# Designing a minibinder for a Blastomonas ACT domain protein

The target is an ACT domain protein from Blastomonas.

Target sequence: MSCENWRFEVEAMIDPQSLLRVLGYFAQRSVVPDALQMRVGDDKMTISLTVSDLARAHALIVAAKLEQIVLVQSVRLDELEQTERERAAA

Starting minibinder: NSSSRNRRLRFRIEYISKERVYTYILVVPLSKVSKREAGEALEAVVEKIVERARRVGDSIEIRVTVEVD

A model of the two together, with the target as the first chain:
């Protein structure tokens, strides 16, 4: 089973705990994201995370569990196209 | 095994509050700290940022980038 790079796009209630619950779950799964961005919009919080080298089966499990967080309204999981060189080739 | 003793996670945690940018650097040595513990450390720093913003009524944006040294 190969590992890929992923983007998780989480929409959540505007609540301080929304981001903390998401971060706590990634920590519990021993998954350290490469990058994270949180923004507060008019009526929701958006949390975008990128994760490298995660098997598809594991990424799907993480997405499903994130949806179970009561403050989370939706989760979208997108596979990122691997650049032709290593991520660190810059 | 010398290659593993130099691995560190460097979290660059930036947040924007009232047009000012604040930066925290958190460095976690992987030889001494698990990935779970590293994630918990990041969560603790973010918790302080979020609680401070809530206390003063700030709307903030948070950005974290992570690299392995």
């Amino acid at each position: 089973m190969s590992c890929e790079n992923w983007r998780f796009e989480v929409e959540a209630m505007i609540d301080p705990q929304s981001l903390l619950r998401v971060l706590g779950y990634f920590a519990q799964r021993s998954v350290v994201p490469d990058a994270l961005q949180m923004r507060v919009g008019d009526d929701k919080m958006t949390i975008s995370l990128t994760v490298s080298d995660l098997a598809r089966a594991h990424a799907l499990i993480v997405a499903a569990k994130l949806e179970q967080i009561v403050l989370v309204q939706s989760v979208r999981l997108d596979e990122l196209e691997q650049t032709e060189r290593e991520r660190a080739a810059a | 095994n010398s290659s593993s003793r130099n691995r560190r996670l460097r979290f660059r945690i930036e947040y924007i509050s009232k047009e000012r940018v604040y930066t925290y650097i958190l460095v976690v040595p992987l030889s001494k700290v698990s990935k779970r513990e590293a994630g918990e450390a990041l969560e603790a720093v973010v918790e302080k940022i979020v609680e401070r913003a809530r206390r003063v009524g700030d709307s903030i944006e948070i950005r974290v980038t992570v690299e392995v040294d």

All structures here are computed, and every effect on binding is a judgment of a modelled interface rather than a measurement.

## The binder's helix and the target's helical face

The first trial makes the replacements Lys35→Met/Glu43→Gln/Val46→Lys, and the binder ends up with far worse predicted binding than its parent, the best design so far. In the parent, Val46 nestles against the target's Leu19, Leu20 and Leu23, Glu43 also meets Leu23, and Lys35 rests on target Ser30 and Val32. The variant cannot be placed reliably on the target. Burying a charged lysine among leucines is a plausible cause, though the other replacements may contribute.

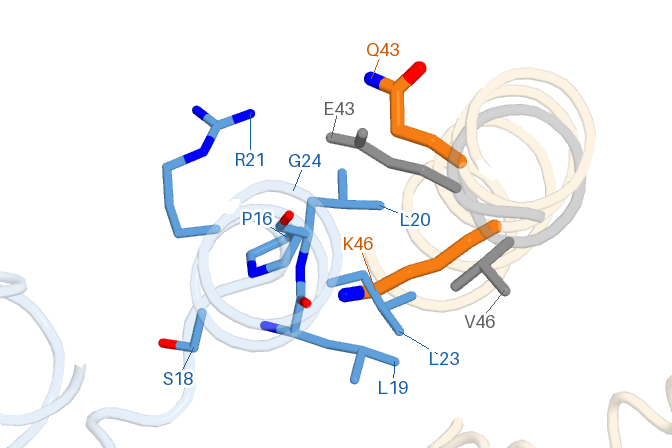
Val46→Lys/Glu43→Gln laid onto the parent's pose near target Leu19, Leu20 and Leu23, with old side chains gray, new ones orange and target residues blue. Here and below, any dashes link polar atoms that lie close in one sampled model; the text counts only contacts that most of the models share.

The Lys35→Asn/Glu43→Gln/Arg63→Phe replacements severely compromise predicted affinity. The binder's Arg63 sits on its third strand near target Arg39, so phenylalanine would remove a meeting of like charges. Any such relief is apparently outweighed, since no dependable binding arrangement emerges. The short Asn35 may cover target Ser30 and Val32 less well than lysine does.

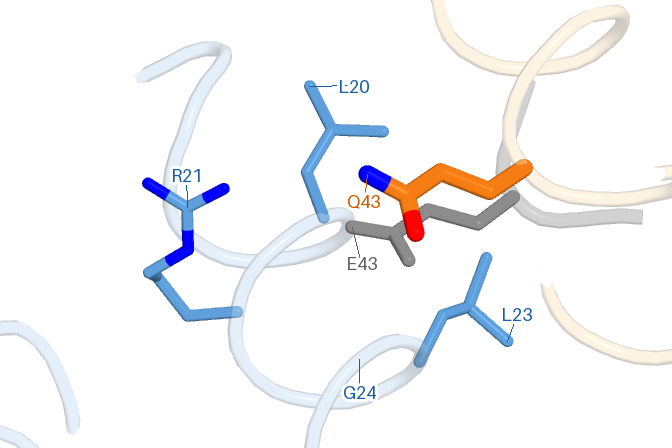
Glu43→Gln laid onto the parent's pose beside target Leu20, Arg21, Leu23 and Gly24.

The Val46→Trp/Glu47→Trp/Arg63→Tyr variant, modelled with the target, is seemingly a much weaker binder. The parent's Val46 and Glu47 both lie against target Leu20, while the variant has no well-defined position. Two adjacent tryptophans may be too bulky to let the helices close, though their effect cannot be separated from that of the tyrosine.

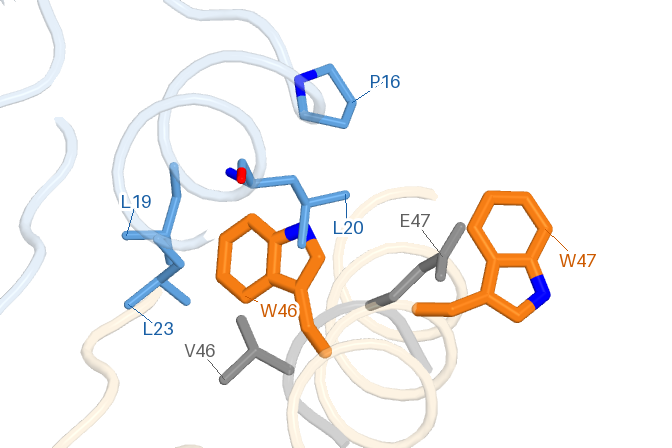
Val46→Trp/Glu47→Trp laid onto the parent's pose near target Pro16, Leu19, Leu20 and Leu23.

Carrying Phe11→Val/Glu43→Gln/Glu47→Met, the binder forms a far weaker predicted interaction than the parent. Phe11 reaches from the binder's first strand to target Val32, and valine may fall short. The two helix replacements also remove negative charges beside target Leu20 and Leu23. The new complex is too uncertain to show which change matters.

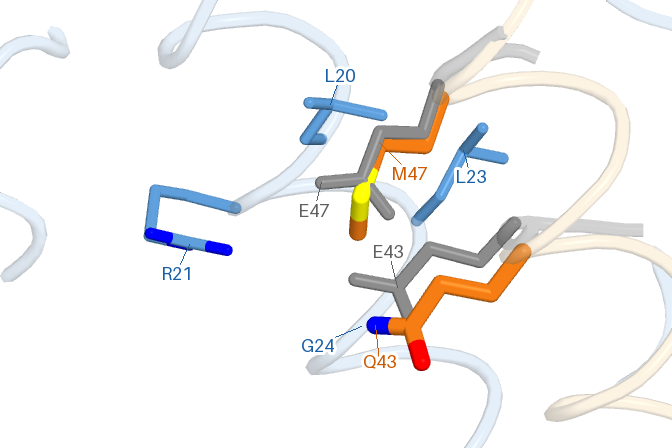
Glu43→Gln/Glu47→Met laid onto the parent's pose beside target Leu20, Arg21 and Leu23.

## The paired strands and their surroundings

With Phe11→His/Ile60→Gln, predicted binding comes out far weaker than for the parent. In a binder loop, Ile60 only grazes target Met38 and Val40, whereas Gln60 makes a backbone hydrogen bond to Val40. The binder's Arg63 also leaves target Arg39 and settles against Gln37. However, His11 hardly reaches target Val32, and binder Glu43 loses its contact with target Leu23. The lost nonpolar packing may cost more than the new contacts return.

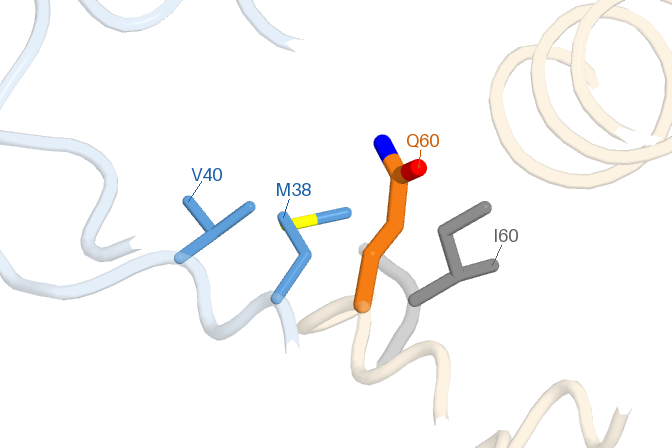
Ile60→Gln beside target Met38 and Val40.

As for Val46→Leu/Glu51→Ala/Glu61→Asp, the binder is predicted to bind much worse. The parent's Glu61 forms a hydrogen bond with target Gln37 and a salt bridge with target Arg39. Aspartate keeps the charge but is one carbon shorter, perhaps too short to serve both. Leu46 also adds bulk against the target's leucines, while Glu51 has no consistent contact to lose. The variant's own contacts remain unresolved.

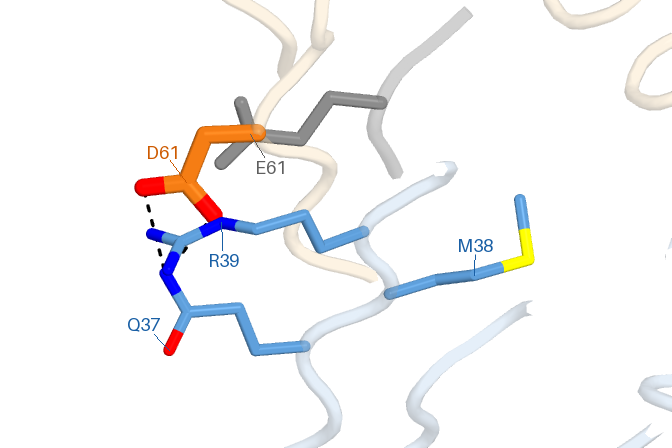
Glu61→Asp beside target Gln37, Met38 and Arg39.

The Glu47→Ser/Val66→Phe replacements sharply reduce computed affinity. Val66, on the binder's third strand, lies against target Asp34 and pairs with it backbone to backbone. A large ring could disturb that pairing, and serine offers target Leu20 less surface than Glu47 does. Both are inferences, as the variant has no trustworthy placement.

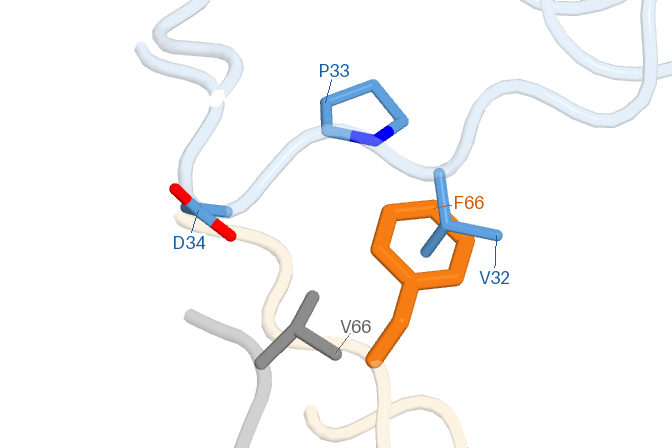
Val66→Phe beside target Val32, Pro33 and Asp34.

Modelled in complex with the target, the Leu42→Ile/Val66→His variant looks like a far weaker binder. The parent's Leu42 only brushes target Leu23, and the variant's position is unclear. Side chains that branch next to the backbone generally prefer strands, so adding one to the helix while removing one from the strand may unsettle the binder.

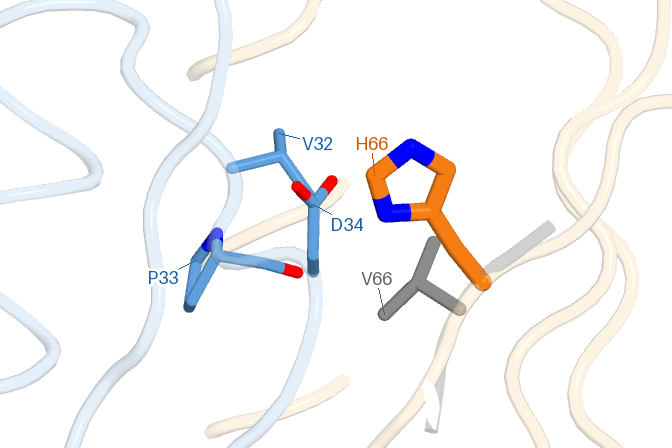
Val66→His beside target Val32, Pro33 and Asp34.

## Around the target's Met38 and Pro16

Carrying Glu61→Leu/Ile62→Leu, the binder is expected to hold the target much more weakly than the parent does. Leucine cannot reproduce Glu61's polar bonds to target Gln37 and Arg39. Next door, the binder's Ile62 both pairs with the backbone of target Met38 and presses against that residue, a fit that different branching could spoil. No reliable complex emerges to distinguish these explanations.

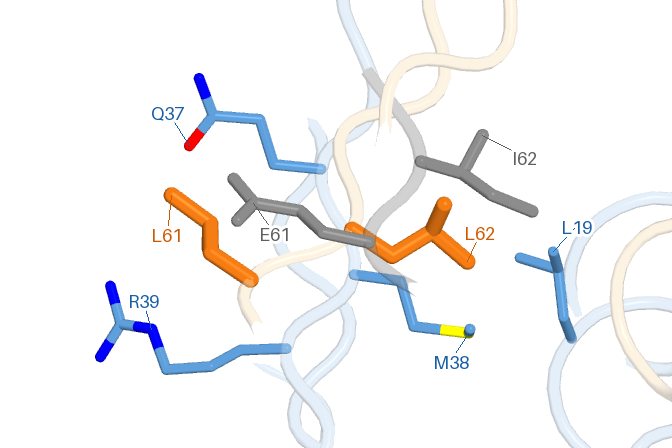
Glu61→Leu/Ile62→Leu with target Leu19, Gln37, Met38 and Arg39.

With Glu47→Val/Arg54→Phe/Ile62→Asp, computed binding comes out far weaker, and the starting design remains the parent. The three original residues contact target Leu20, Pro16 and Met38, respectively, but their successors cannot be located with confidence. Asp62 is a natural suspect because it brings a negative charge to a nonpolar contact.

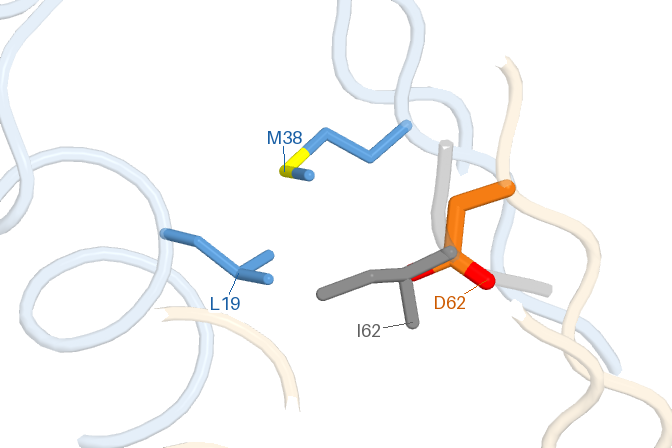
Ile62→Asp beside target Leu19 and Met38.

As for Arg54→Phe/Val66→Thr, the binder ends up with better predicted binding, and this variant becomes the parent. Where Arg54 meets only target Pro16, Phe54 spreads across Ile14, Asp15, Pro16 and Met45, a largely nonpolar patch suited to a ring. Thr66 keeps valine's shape and its contacts with target Asp34, while its hydroxyl bonds to the backbone of target Pro33.

Elsewhere, binder Ile60 gains packing and a backbone hydrogen bond with target Val40, Arg63 meets target Gln37, and Val46 slips off target Leu20. Either replacement could drive the gain. Phe54 also appears in the previous trial, which suggests that its companions cause the loss there.

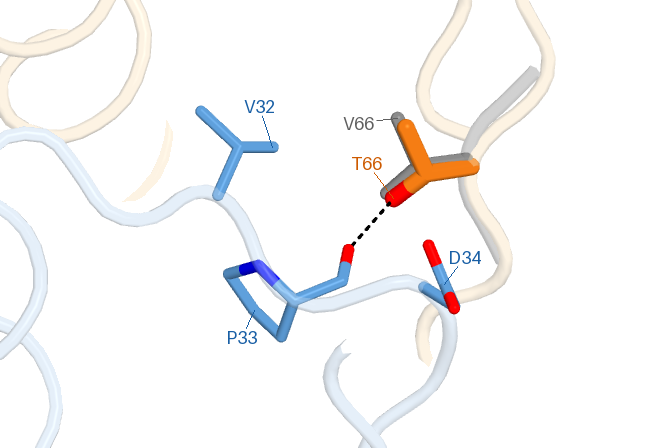
Val66→Thr beside target Val32, Pro33 and Asp34.

## Around the target's Ala27 and Val40

The Glu40→Leu/Glu43→Lys/Ile60→Phe replacements boost predicted affinity, and all three are carried forward. In the parent, Glu40 only skims target Ala27, and Glu43 now only skims target Leu20, Leu23 and Gly24. Leu40 and Lys43 turn these into close contacts, plausibly because leucine and the long stem of lysine offer more hydrocarbon surface. Phe60 preserves the packing against target Met38 and Val40 and the backbone bond to Val40. The credit belongs to the set.

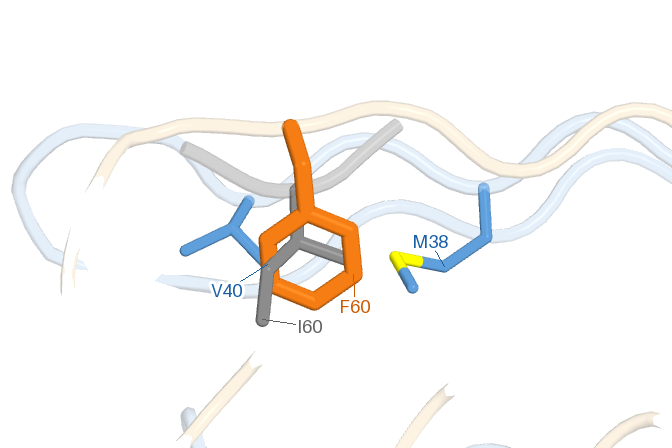
Ile60→Phe beside target Met38 and Val40.

The modelled Arg36→Tyr/Thr65→His variant seems about as good a binder as the parent, which stays in place. On the binder's helix, Arg36 lightly touches target Ala27, Gln28 and Ser30, while Tyr36 sits more fully against the first two. On the strand, His65 remains as marginal to target Asp34 as Thr65. The added contact brings no evident net benefit.

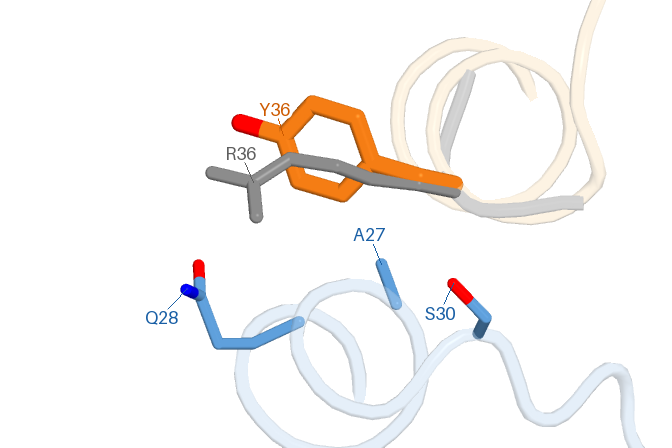
Arg36→Tyr beside target Ala27, Gln28 and Ser30.

Carrying Leu40→Ala/Leu42→Arg/Glu61→Ile, the binder forms a far weaker computed interaction than the parent. Ala40 nearly loses target Ala27, and Arg42 makes only glancing contacts with target Leu23, Val31, Val32 and Pro33, a nonpolar setting for a charge. Ile61 still lies against target Gln37 and Arg39 but gives up the hydrogen bond and salt bridge. Binder Phe54 also loses target Met45. A new hydrogen bond from Arg63 to target Gln37 and packing of Thr66 against target Val32 apparently cannot compensate.

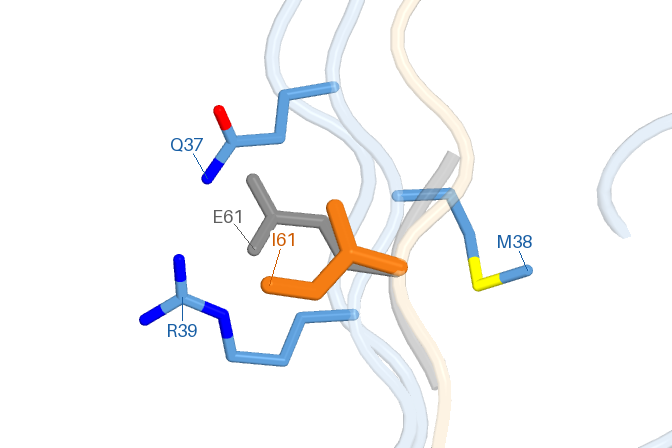
Glu61→Ile beside target Gln37, Met38 and Arg39.

## The flanks of the strand pairing

With Glu47→Phe/Thr66→Asp, predicted binding comes out weaker than for the parent. Phe47 rests on target Leu20 just as glutamate does. Asp66 retains the backbone pairing with target Asp34, but it loses the hydrogen bond to target Pro33 and puts a negative charge beside that of Asp34. These changes offer the likelier explanation, although neither replacement is tested alone.

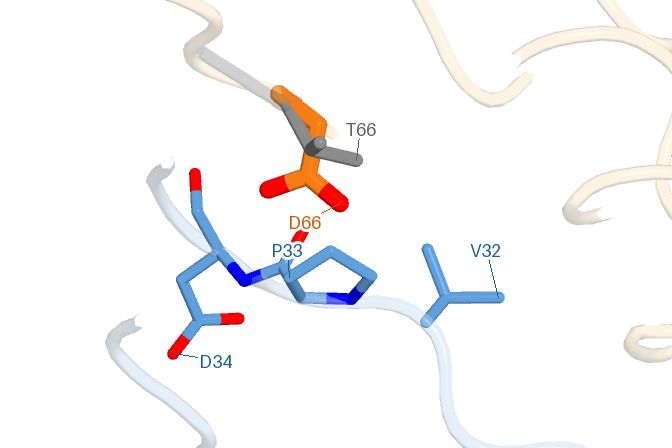
Thr66→Asp beside target Val32, Pro33 and Asp34.

As for Leu42→Lys/Phe54→Val/Ser59→Thr, the binder is expected to bind far worse. The parent's Leu42 and Ser59 make only faint contact with target Leu23 and Val40, respectively, whereas Phe54 covers the patch around target Pro16. Valine may be too small for that role, and Lys42 introduces a charge near nonpolar surface. The variant gives no convincing complex in which to check either idea.

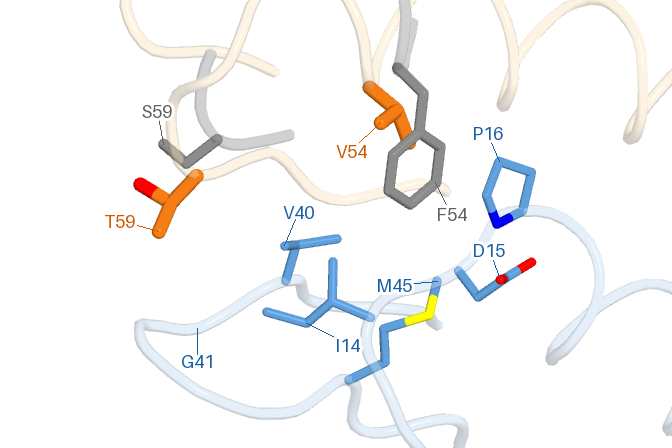
Phe54→Val/Ser59→Thr with target Ile14, Asp15, Pro16, Val40 and Met45.

## What this target wants from a binder

The best design overall carries Glu40→Leu/Glu43→Lys/Arg54→Phe/Ile60→Phe/Val66→Thr. It is predicted to bind better than the starting design, and its interface is modelled with confidence.

Final sequence: NSSSRNRRLRFRIEYISKERVYTYILVVPLSKVSKREAGLALKAVVEKIVERAFRVGDSFEIRVTTEVD

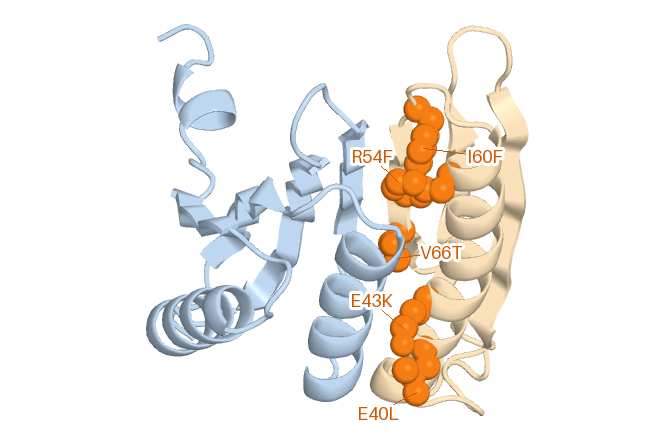
The whole final complex, with the target pale blue, the binder pale orange and side chains that differ from the start as orange spheres.

The predictions favor a binder that lays a helix over the target's nonpolar helical face and pairs a strand with the edge of its sheet. On the helix, that means Leu40 against target Ala27, a long Lys43 and compact Val46 against the target's leucines, and an aromatic Phe54 joining Val50 at target Pro16. The binder's Glu47 covers target Leu20, while its Leu9, Phe11 and Lys35 gather around target Val32.

Along the strand and adjoining loop, binder positions 60, 62, 64 and 66 make backbone hydrogen bonds to target Val40, Met38, Leu36 and Asp34. The favored side chains are nonpolar at the first three and threonine at 66, with glutamate at 61 to reach target Gln37 and Arg39.

Because every trial combines replacements, the warnings are tentative. The predictions disfavor designs that put charge at binder positions 42, 46 or 62, add bulk at 46 or 66, place an acid beside target Asp34, shrink Phe11 or Phe54, or give up the reach and charge of Glu61.